User: The target is the terminase small subunit from Caudoviricetes: MNTHREDAAFFLERARTNPDTAEALADSTAAVAHATLALVEEQRTANLQAYMADTMAERRNTKGVGAAGLKVIDDWISEKMKEIRERLGMEK

The starting design is a 91-residue minibinder: MIEKEIAEVLEEIFEVLFELEEINEKLEELYEKWEEISDDDEYDEEEIYEAEDEIMEGFREYRKLAKKLNELIEELLELSEEMKEEIKKAA

Modelled complex:
Amino acid sequence: MNTHREDAAFFLERARTNPDTAEALADSTAAVAHATLALVEEQRTANLQAYMADTMAERRNTKGVGAAGLKVIDDWISEKMKEIRERLGMEK
Amino acid sequence: MIEKEIAEVLEEIFEVLFELEEINEKLEELYEKWEEISDDDEYDEEEIYEAEDEIMEGFREYRKLAKKLNELIEELLELSEEMKEEIKKAA
């Protein structure tokens, strides 16, 4: 779960309902900051996905590695899946 | 108006983030499928490649939305800087 999305939405809504210009500006600035942090989290997830995709592609092009070699590669892929789950708060 | 534009871009950002969350949920199901196949001592290469193709399609969708998110954040930061400069001029 990306808590920065929730925080950005909270601060945006609070800014929209506050007639005090300075307070609304501060809340809008907080919303922008949290949206930017949400992007950072999504980019980290996408980077892990790209790394995993490269590994899957290399496995297909790497012939003759044998069952032990495939196991090492598959364990690495599974570890990246686990890392993504942990970062997203998906505990399965 | 700057405040209105910022809110509009933020709403687009929230929609993209929601779509990314949906893709992550789909990918979790695909990861589980892949892991079941890979845990078989003599798994079928065709089965594992098909599972990986589904995962890679999800990754392509994710990357497309992440690129859109990055573009929206760049727009948001530009608007935020314009708003800060206007406040400096008023002070």

Where does it sit?

Advisor: Its two long helices lie across a mostly helical target surface. The site mixes nonpolar target residues, including Leu12, Leu39, Met56 and Met81, with charged ones such as Arg5, Arg16, Arg60 and Arg85. All structures and outcomes here are computed predictions, with no experimental test behind them.

User: In the first round, what comes of mutating binder Tyr43 to Phe and Leu69 to Val?

Advisor: Predicted binding is weaker. In the binder's connecting loop, Phe43 lacks the hydroxyl that hydrogen-bonds to target Asp74. On helix 2, the shorter Val69 keeps target Leu39 but no longer reaches Glu42. Either could matter. Only rounds with a predicted gain carry forward, so the start remains the best design so far.

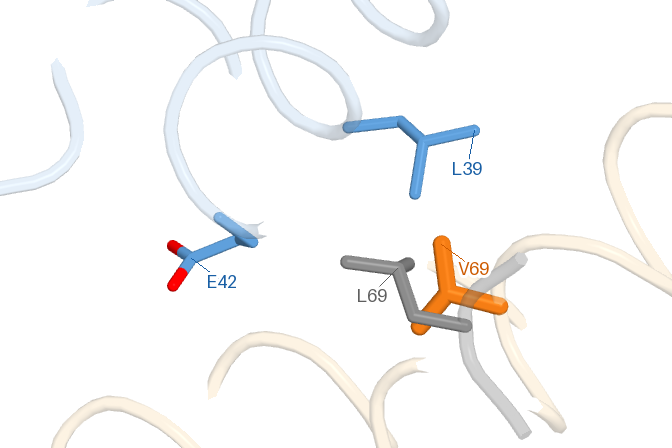
Binder Leu69 to Val, with the old side chain gray, the new one orange and target Leu39 and Glu42 blue. In every panel, a dashed line is a polar contact in that particular model; the text follows the consensus of the predictions, so the two can differ.

User: What about Leu17 to His and Asn24 to Trp, on helix 1?

Advisor: The predicted loss is large. Originally, Leu17 rests against target Arg5, Ala38 and Glu42, and Asn24 against target Leu88. The variant cannot be placed reliably, so added polarity or crowding is only a possible explanation.

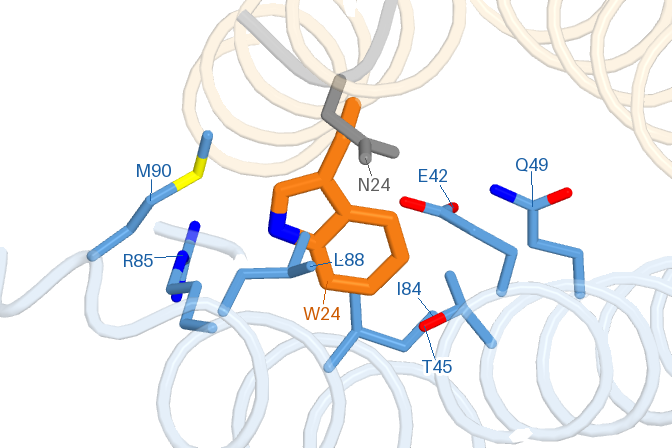
Binder Asn24 to Trp, overlaid on the earlier pose, near target Gln49 and Leu88.

User: And Glu28 to Tyr, Tyr43 to Asn and Ile73 to Val?

Advisor: This variant is predicted to bind more weakly. Tyr28, on helix 1, lies against target Arg85 and Met90 but cannot replace glutamate's salt bridge to Arg85. Asn43 loses target Asp74, while Val73, on helix 2, trades target Ala35 for Thr36. Their effects cannot be separated.

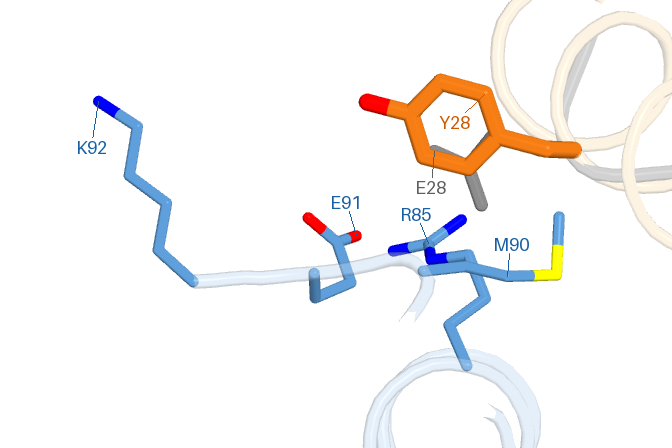
Binder Glu28 to Tyr beside target Arg85 and Met90.

User: How do Phe14 to Leu and Ile73 to Val fare?

Advisor: They give a predicted gain, and both carry forward. On helix 1, Leu14 keeps target Ala8 and Ala9 and exchanges Leu12 for Arg5, while Val73 again meets target Thr36 and Leu39. Binder Leu10 and Ile13 now reach target Ala31 and Ala35, respectively, suggesting that smaller side chains let the helices settle closer.

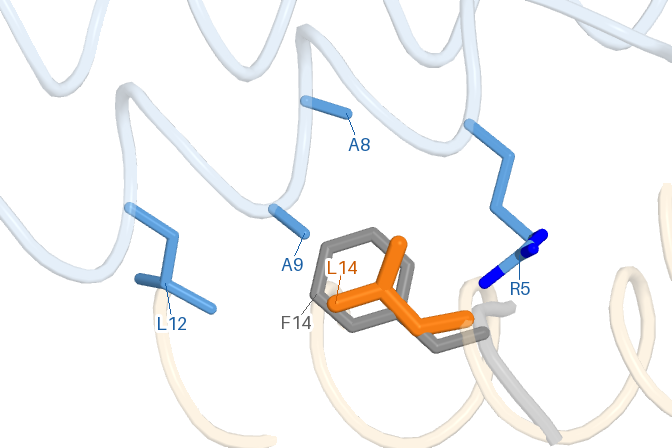
Binder Phe14 to Leu among target Arg5, Ala8, Ala9 and Leu12.

User: What follows from Glu21 to Leu and Leu27 to Asn?

Advisor: Predicted binding is much weaker than for the best design so far. Leu21 still touches target Arg5 but has no charge for the salt bridge. Position 27, also on helix 1, only grazes target Gln49 either way, though asparagine may make the helix less stable.

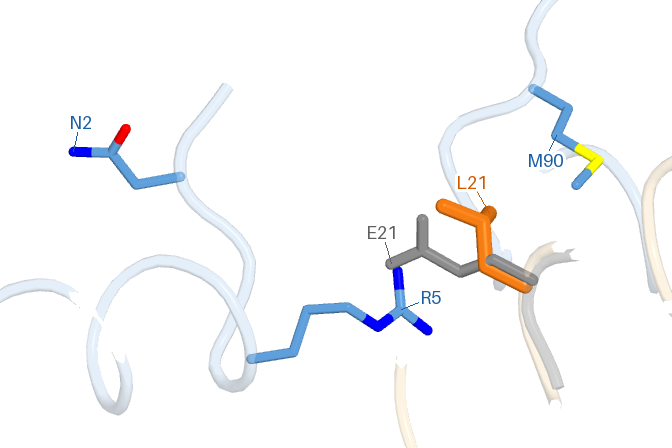
Binder Glu21 to Leu near target Asn2, Arg5 and Met90.

User: What about Leu17 to Val and Leu20 to Ala?

Advisor: The pair brings a predicted loss. Val17 keeps target Arg5 and adds Asn2 but gives up Ala38 and Glu42. One turn along, Ala20 hardly reaches target Glu42, which leucine covers. This stretch seems to need longer side chains.

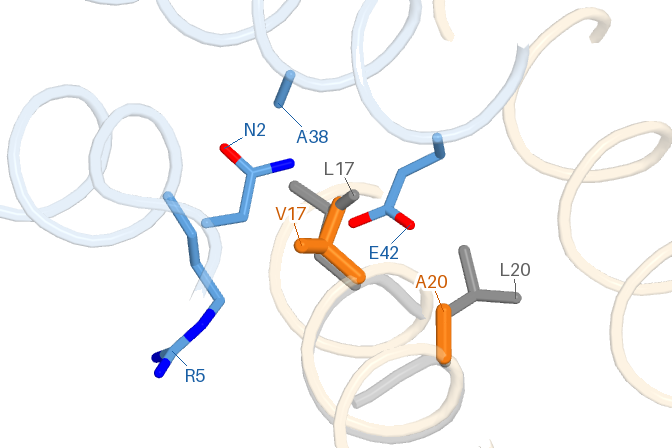
Binder Leu17 to Val and Leu20 to Ala with target Asn2, Arg5, Ala38 and Glu42.

User: And Leu27 to Phe with Leu76 to Lys?

Advisor: The design is predicted to bind more weakly. Phe27 makes fuller contact with target Gln49, and Lys76, on helix 2, keeps target Val32 while hydrogen-bonding to Ser28 and Thr29. However, helix 1 loses its contacts with target Ala31, Ala35 and Ala38, which may outweigh those additions.

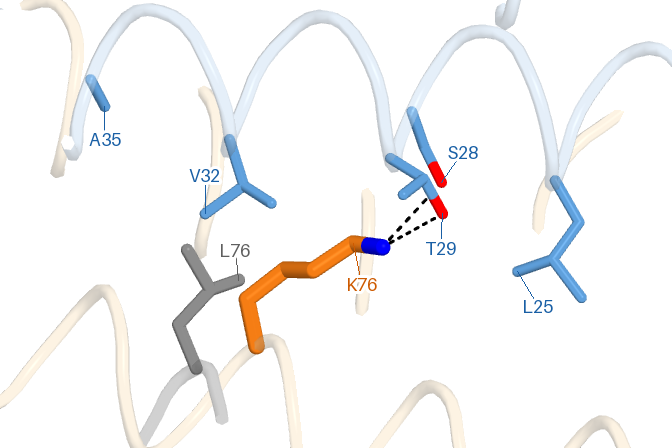
Binder Leu76 to Lys near target Ser28, Thr29 and Val32.

User: What do Glu52 to Trp and Asp53 to Trp do?

Advisor: They cause a large predicted loss. Both acids, on helix 2, form salt bridges with target Arg60. Trp52 lies against target Met56 and Arg60 and hydrogen-bonds to the Met56 backbone, while Trp53 makes little contact. Aromatic bulk appears a poor substitute for charge pairing here.

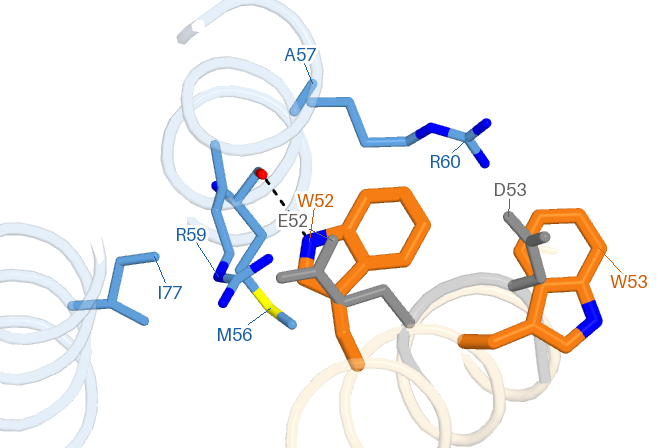
Binder Glu52 to Trp and Asp53 to Trp beside target Met56, Arg59 and Arg60.

User: How about Leu17 to Thr, Glu28 to Gln and Leu76 to Phe?

Advisor: Predicted binding is far weaker. Thr17 retains only target Arg5, and Gln28 replaces the salt bridge to target Arg85 with a hydrogen bond. Phe76 adds target Ser28 and Thr29, but helix 1 again loses target Ala31 and Ala35. All three could contribute.

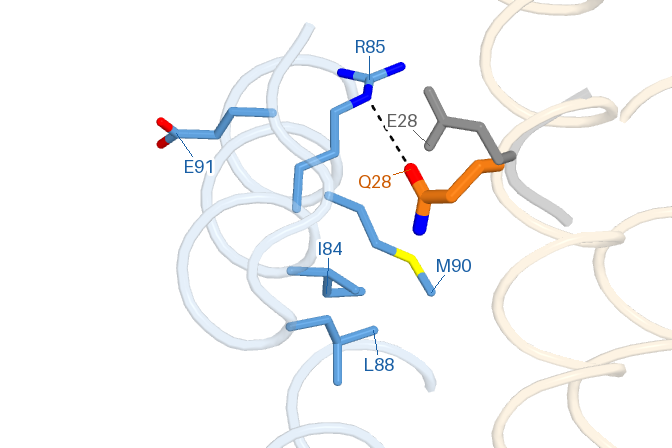
Binder Glu28 to Gln near target Arg85, Met90 and Glu91.

User: And Tyr31 to Gln with Glu35 to Gln, late in helix 1?

Advisor: The result is a predicted loss. Gln31 keeps target Met81 and hydrogen-bonds to Arg85 but loses Met52. Gln35 preserves the hydrogen bond to target Ser78 without the charge. A ring may suit these methionines better, although neither mutation is isolated.

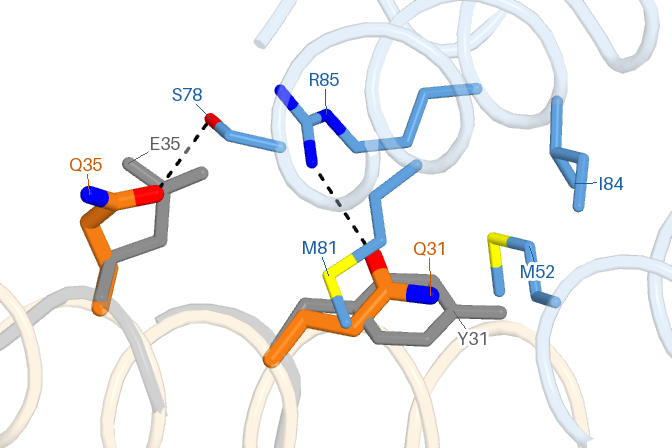
Binder Tyr31 to Gln and Glu35 to Gln with target Met52, Ser78, Met81 and Arg85.

User: What happens with Glu25 to Ile and Ser80 to Asn?

Advisor: This version is predicted to bind more tightly and becomes the best design so far. Position 25, on helix 1, only brushes target Met90 before and after. On helix 2, Asn80 reaches target Val32, whereas serine has no stable partner. Binder Tyr31 also gains target Ile84. Other contacts disappear, so the cause is uncertain.

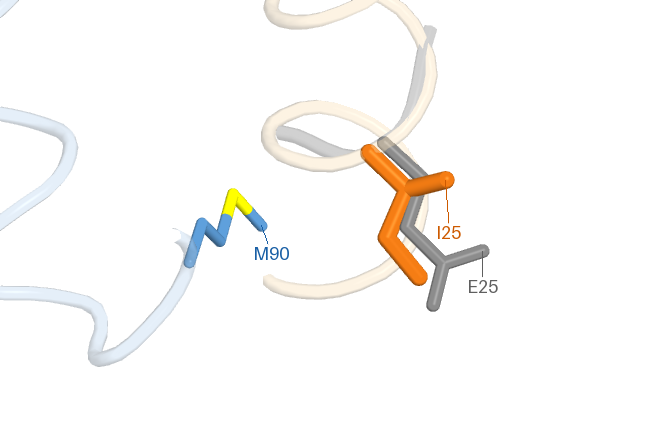
Binder Glu25 to Ile beside target Met90.

User: What about Ile48 to Leu and Glu52 to Asp, on helix 2?

Advisor: Predicted binding is essentially unchanged, so neither is kept. Leu48 still rests on target Arg59, and Asp52 retains target Met56 and the salt bridge to Arg60. Charge may matter more than length at position 52.

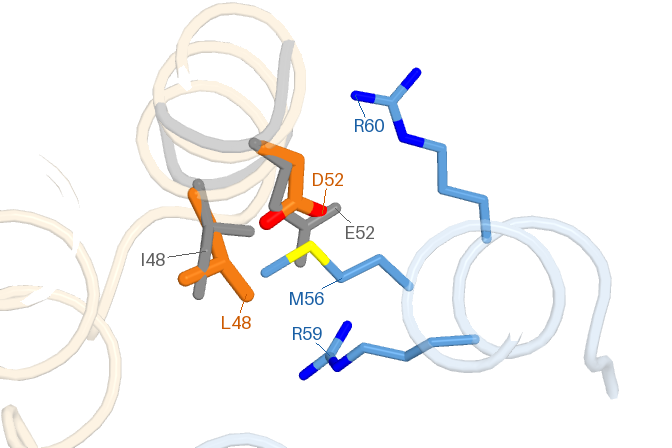
Binder Glu52 to Asp and Ile48 to Leu near target Met56, Arg59 and Arg60.

User: And Tyr31 to Phe, Asn70 to Lys and Leu77 to Gln?

Advisor: Together they weaken predicted binding. Phe31 keeps target Met52 and Met81 but swaps Ile84 for Arg85. On helix 2, Lys70 stays against target Leu39, and Gln77 gains a hydrogen bond to target Thr36. Elsewhere, binder Ile13 loses target Ala35 and binder Leu17 loses target Glu42. The contacts single out no one mutation.

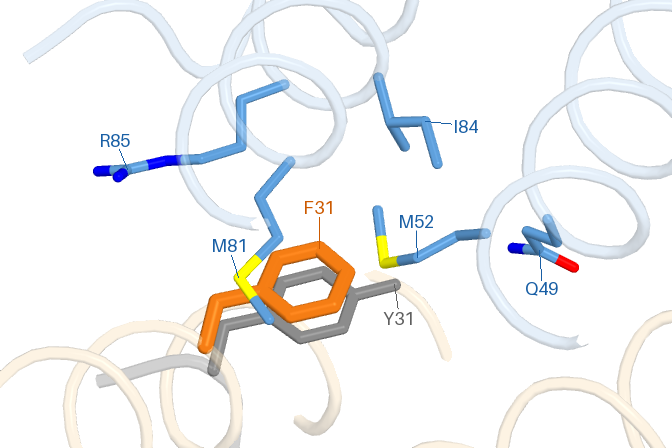
Binder Tyr31 to Phe among target Met52, Met81, Ile84 and Arg85.

User: How does the round with Ala7 to Leu and Ile55 to Leu go?

Advisor: It ends in a large predicted loss. Leu7, early in helix 1, presses against target Arg16, while binder Glu11 loses its salt bridge to that arginine, perhaps displaced by the leucine. On helix 2, Leu55 only skims target Met56, where isoleucine makes firm contact.

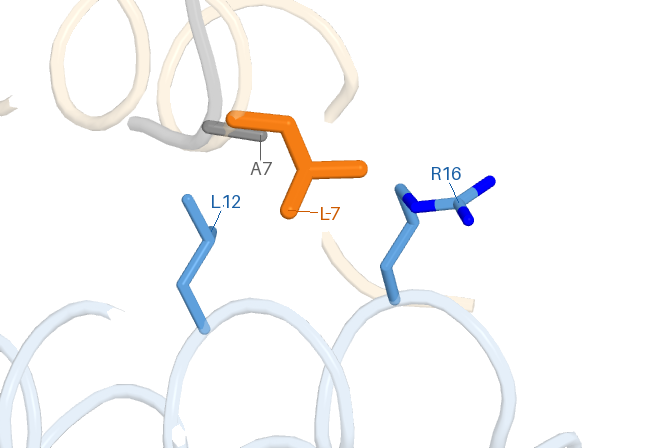
Binder Ala7 to Leu beside target Leu12 and Arg16.

User: What of Ile25 to Val, Trp34 to His and Tyr62 to Val?

Advisor: The variant is predicted to bind much more weakly. On helix 1, Trp34 spans target Met56, Asp74, Ile77 and Met81, of which histidine keeps only Met81. On helix 2, Val62 loses target Thr45 and the hydrogen bond to Glu42. Position 25 stays marginal, so shrinking the two aromatics is the likelier cause.

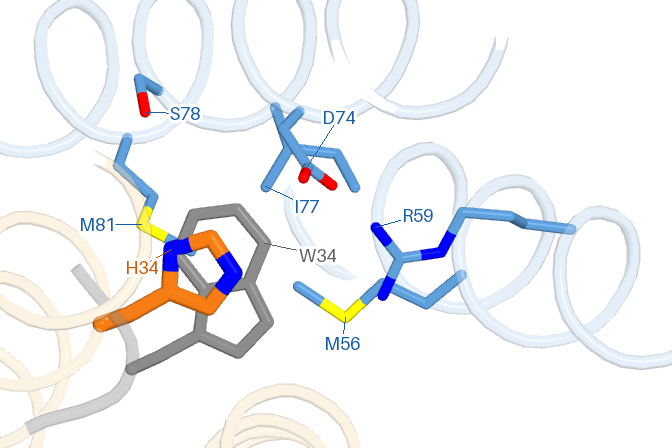
Binder Trp34 to His with target Met56, Asp74, Ile77 and Met81.

User: And Glu35 to Lys with Ile48 to Asn?

Advisor: Predicted binding is weaker. Glu35 touches target Met81 and pairs with Arg85, whereas Lys35 finds no lasting partner, plausibly because like charges repel. Asn48 replaces nonpolar contact with a hydrogen bond to target Arg59, which may also contribute.

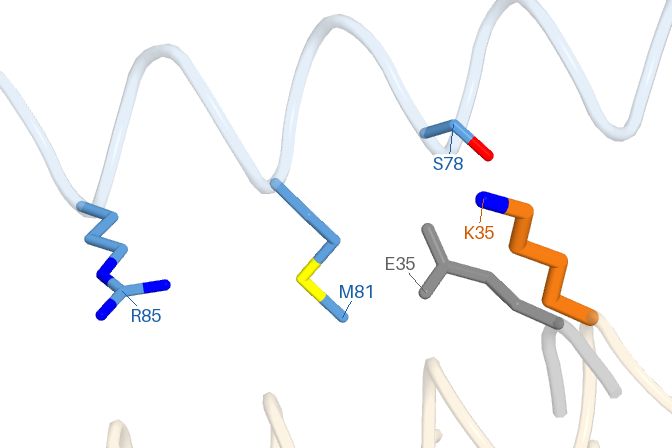
Binder Glu35 to Lys near target Ser78, Met81 and Arg85.

User: What comes of Tyr43 to Lys, Phe59 to Ile and Ala66 to Val?

Advisor: Predicted binding is stronger, and all three are kept. On helix 2, Ile59 retains target Gln49 and Ala53 but releases Met52, while Val66 reaches target Gln43, perhaps filling space that alanine leaves empty. Binder Glu28 and Glu32 gain salt bridges to target Lys92. Lys43 gives up the hydrogen bond to target Asp74, so that bond appears dispensable.

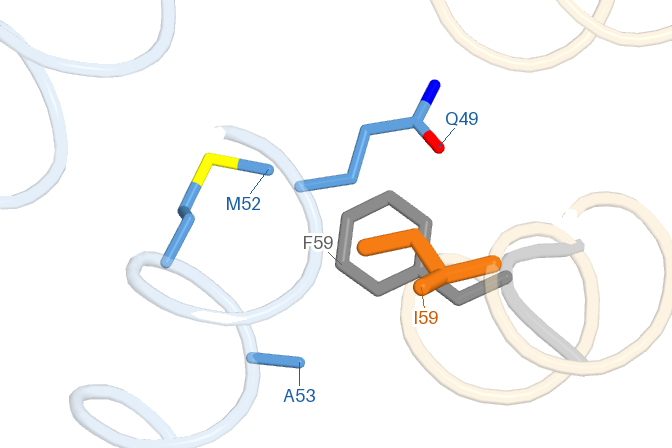
Binder Phe59 to Ile beside target Gln49, Met52 and Ala53.

User: How about Ser38 to Glu, Met56 to Ile and Lys84 to Thr?

Advisor: Predicted binding stays about level, and none carries forward. Glu38, on helix 1, touches target Asp74 but brings like charges together. On helix 2, binder position 56 shifts from target Met56 to Ala53, and binder position 84 has no regular partner either way.

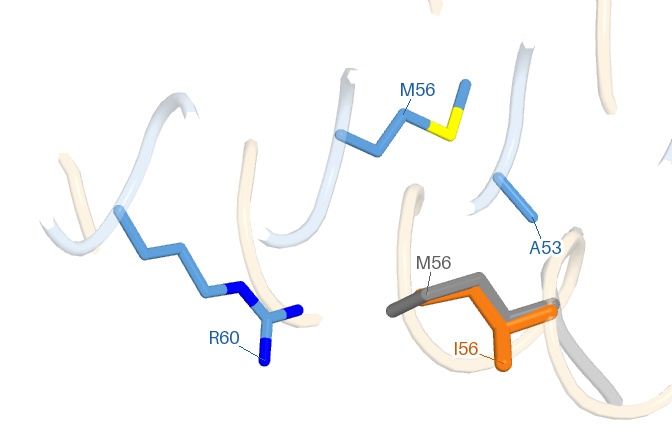
Binder Met56 to Ile near target Ala53, Met56 and Arg60.

User: And Ile48 to Leu with Lys84 to Thr?

Advisor: There is no appreciable predicted change, so the best design so far stands. Leu48 loosens its contact with target Arg59, and Thr84 remains unengaged. Binder Lys43 pairs with target Asp74 but also nears the positive Arg59, effects that may cancel.

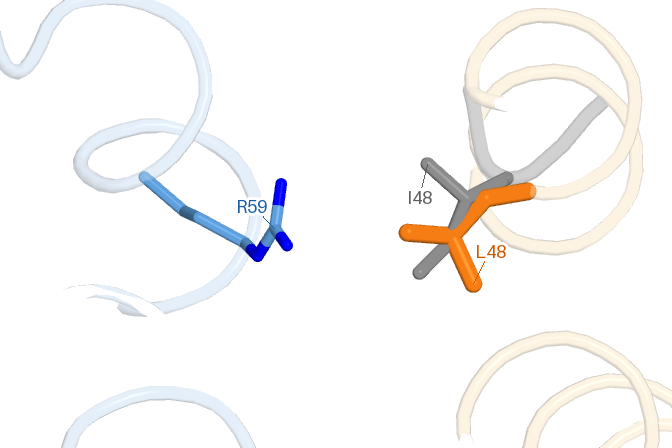
Binder Ile48 to Leu beside target Arg59.

User: Which design is best overall?

Advisor: It combines Phe14 to Leu, Glu25 to Ile, Tyr43 to Lys, Phe59 to Ile, Ala66 to Val, Ile73 to Val and Ser80 to Asn. It is predicted to bind far more tightly than the start, with a confidently modelled interface.

Its sequence is: MIEKEIAEVLEEILEVLFELEEINIKLEELYEKWEEISDDDEKDEEEIYEAEDEIMEGIREYRKLVKKLNELVEELLELNEEMKEEIKKAA

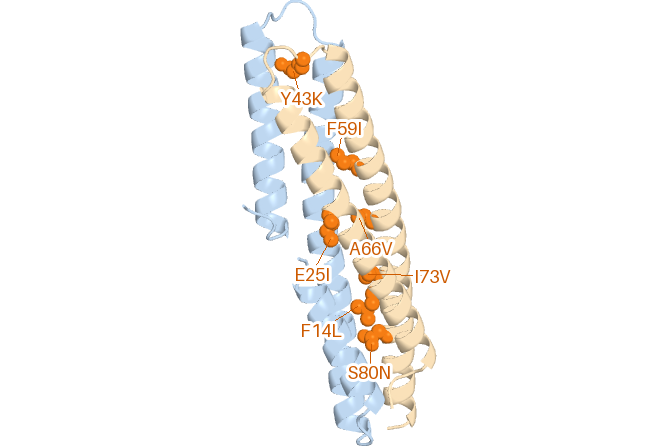
The whole final complex, with the target pale blue, the binder pale orange and side chains that differ from the start as orange spheres.

User: What does this target want from a binder?

Advisor: The predictions favor acids facing its basic residues: binder Glu11 at target Arg16, binder Glu21 at target Arg5, binder Glu28, Glu32 and Glu35 around target Arg85 and Lys92, and acids at binder positions 52 and 53 for target Arg60.

They also favor large aromatics, with binder Tyr31 and Trp34 on the target's methionines and binder Tyr62 at target Glu42. Leucine suits binder positions 17 and 20, while modest aliphatic side chains fit at 14, 59, 66 and 73.

They disfavor removing those acidic charges, shrinking those aromatics, shortening binder Leu17, or adding bulk at binder positions 7 and 76, where new contacts come with losses elsewhere. Because every round combines mutations, each preference is an inference.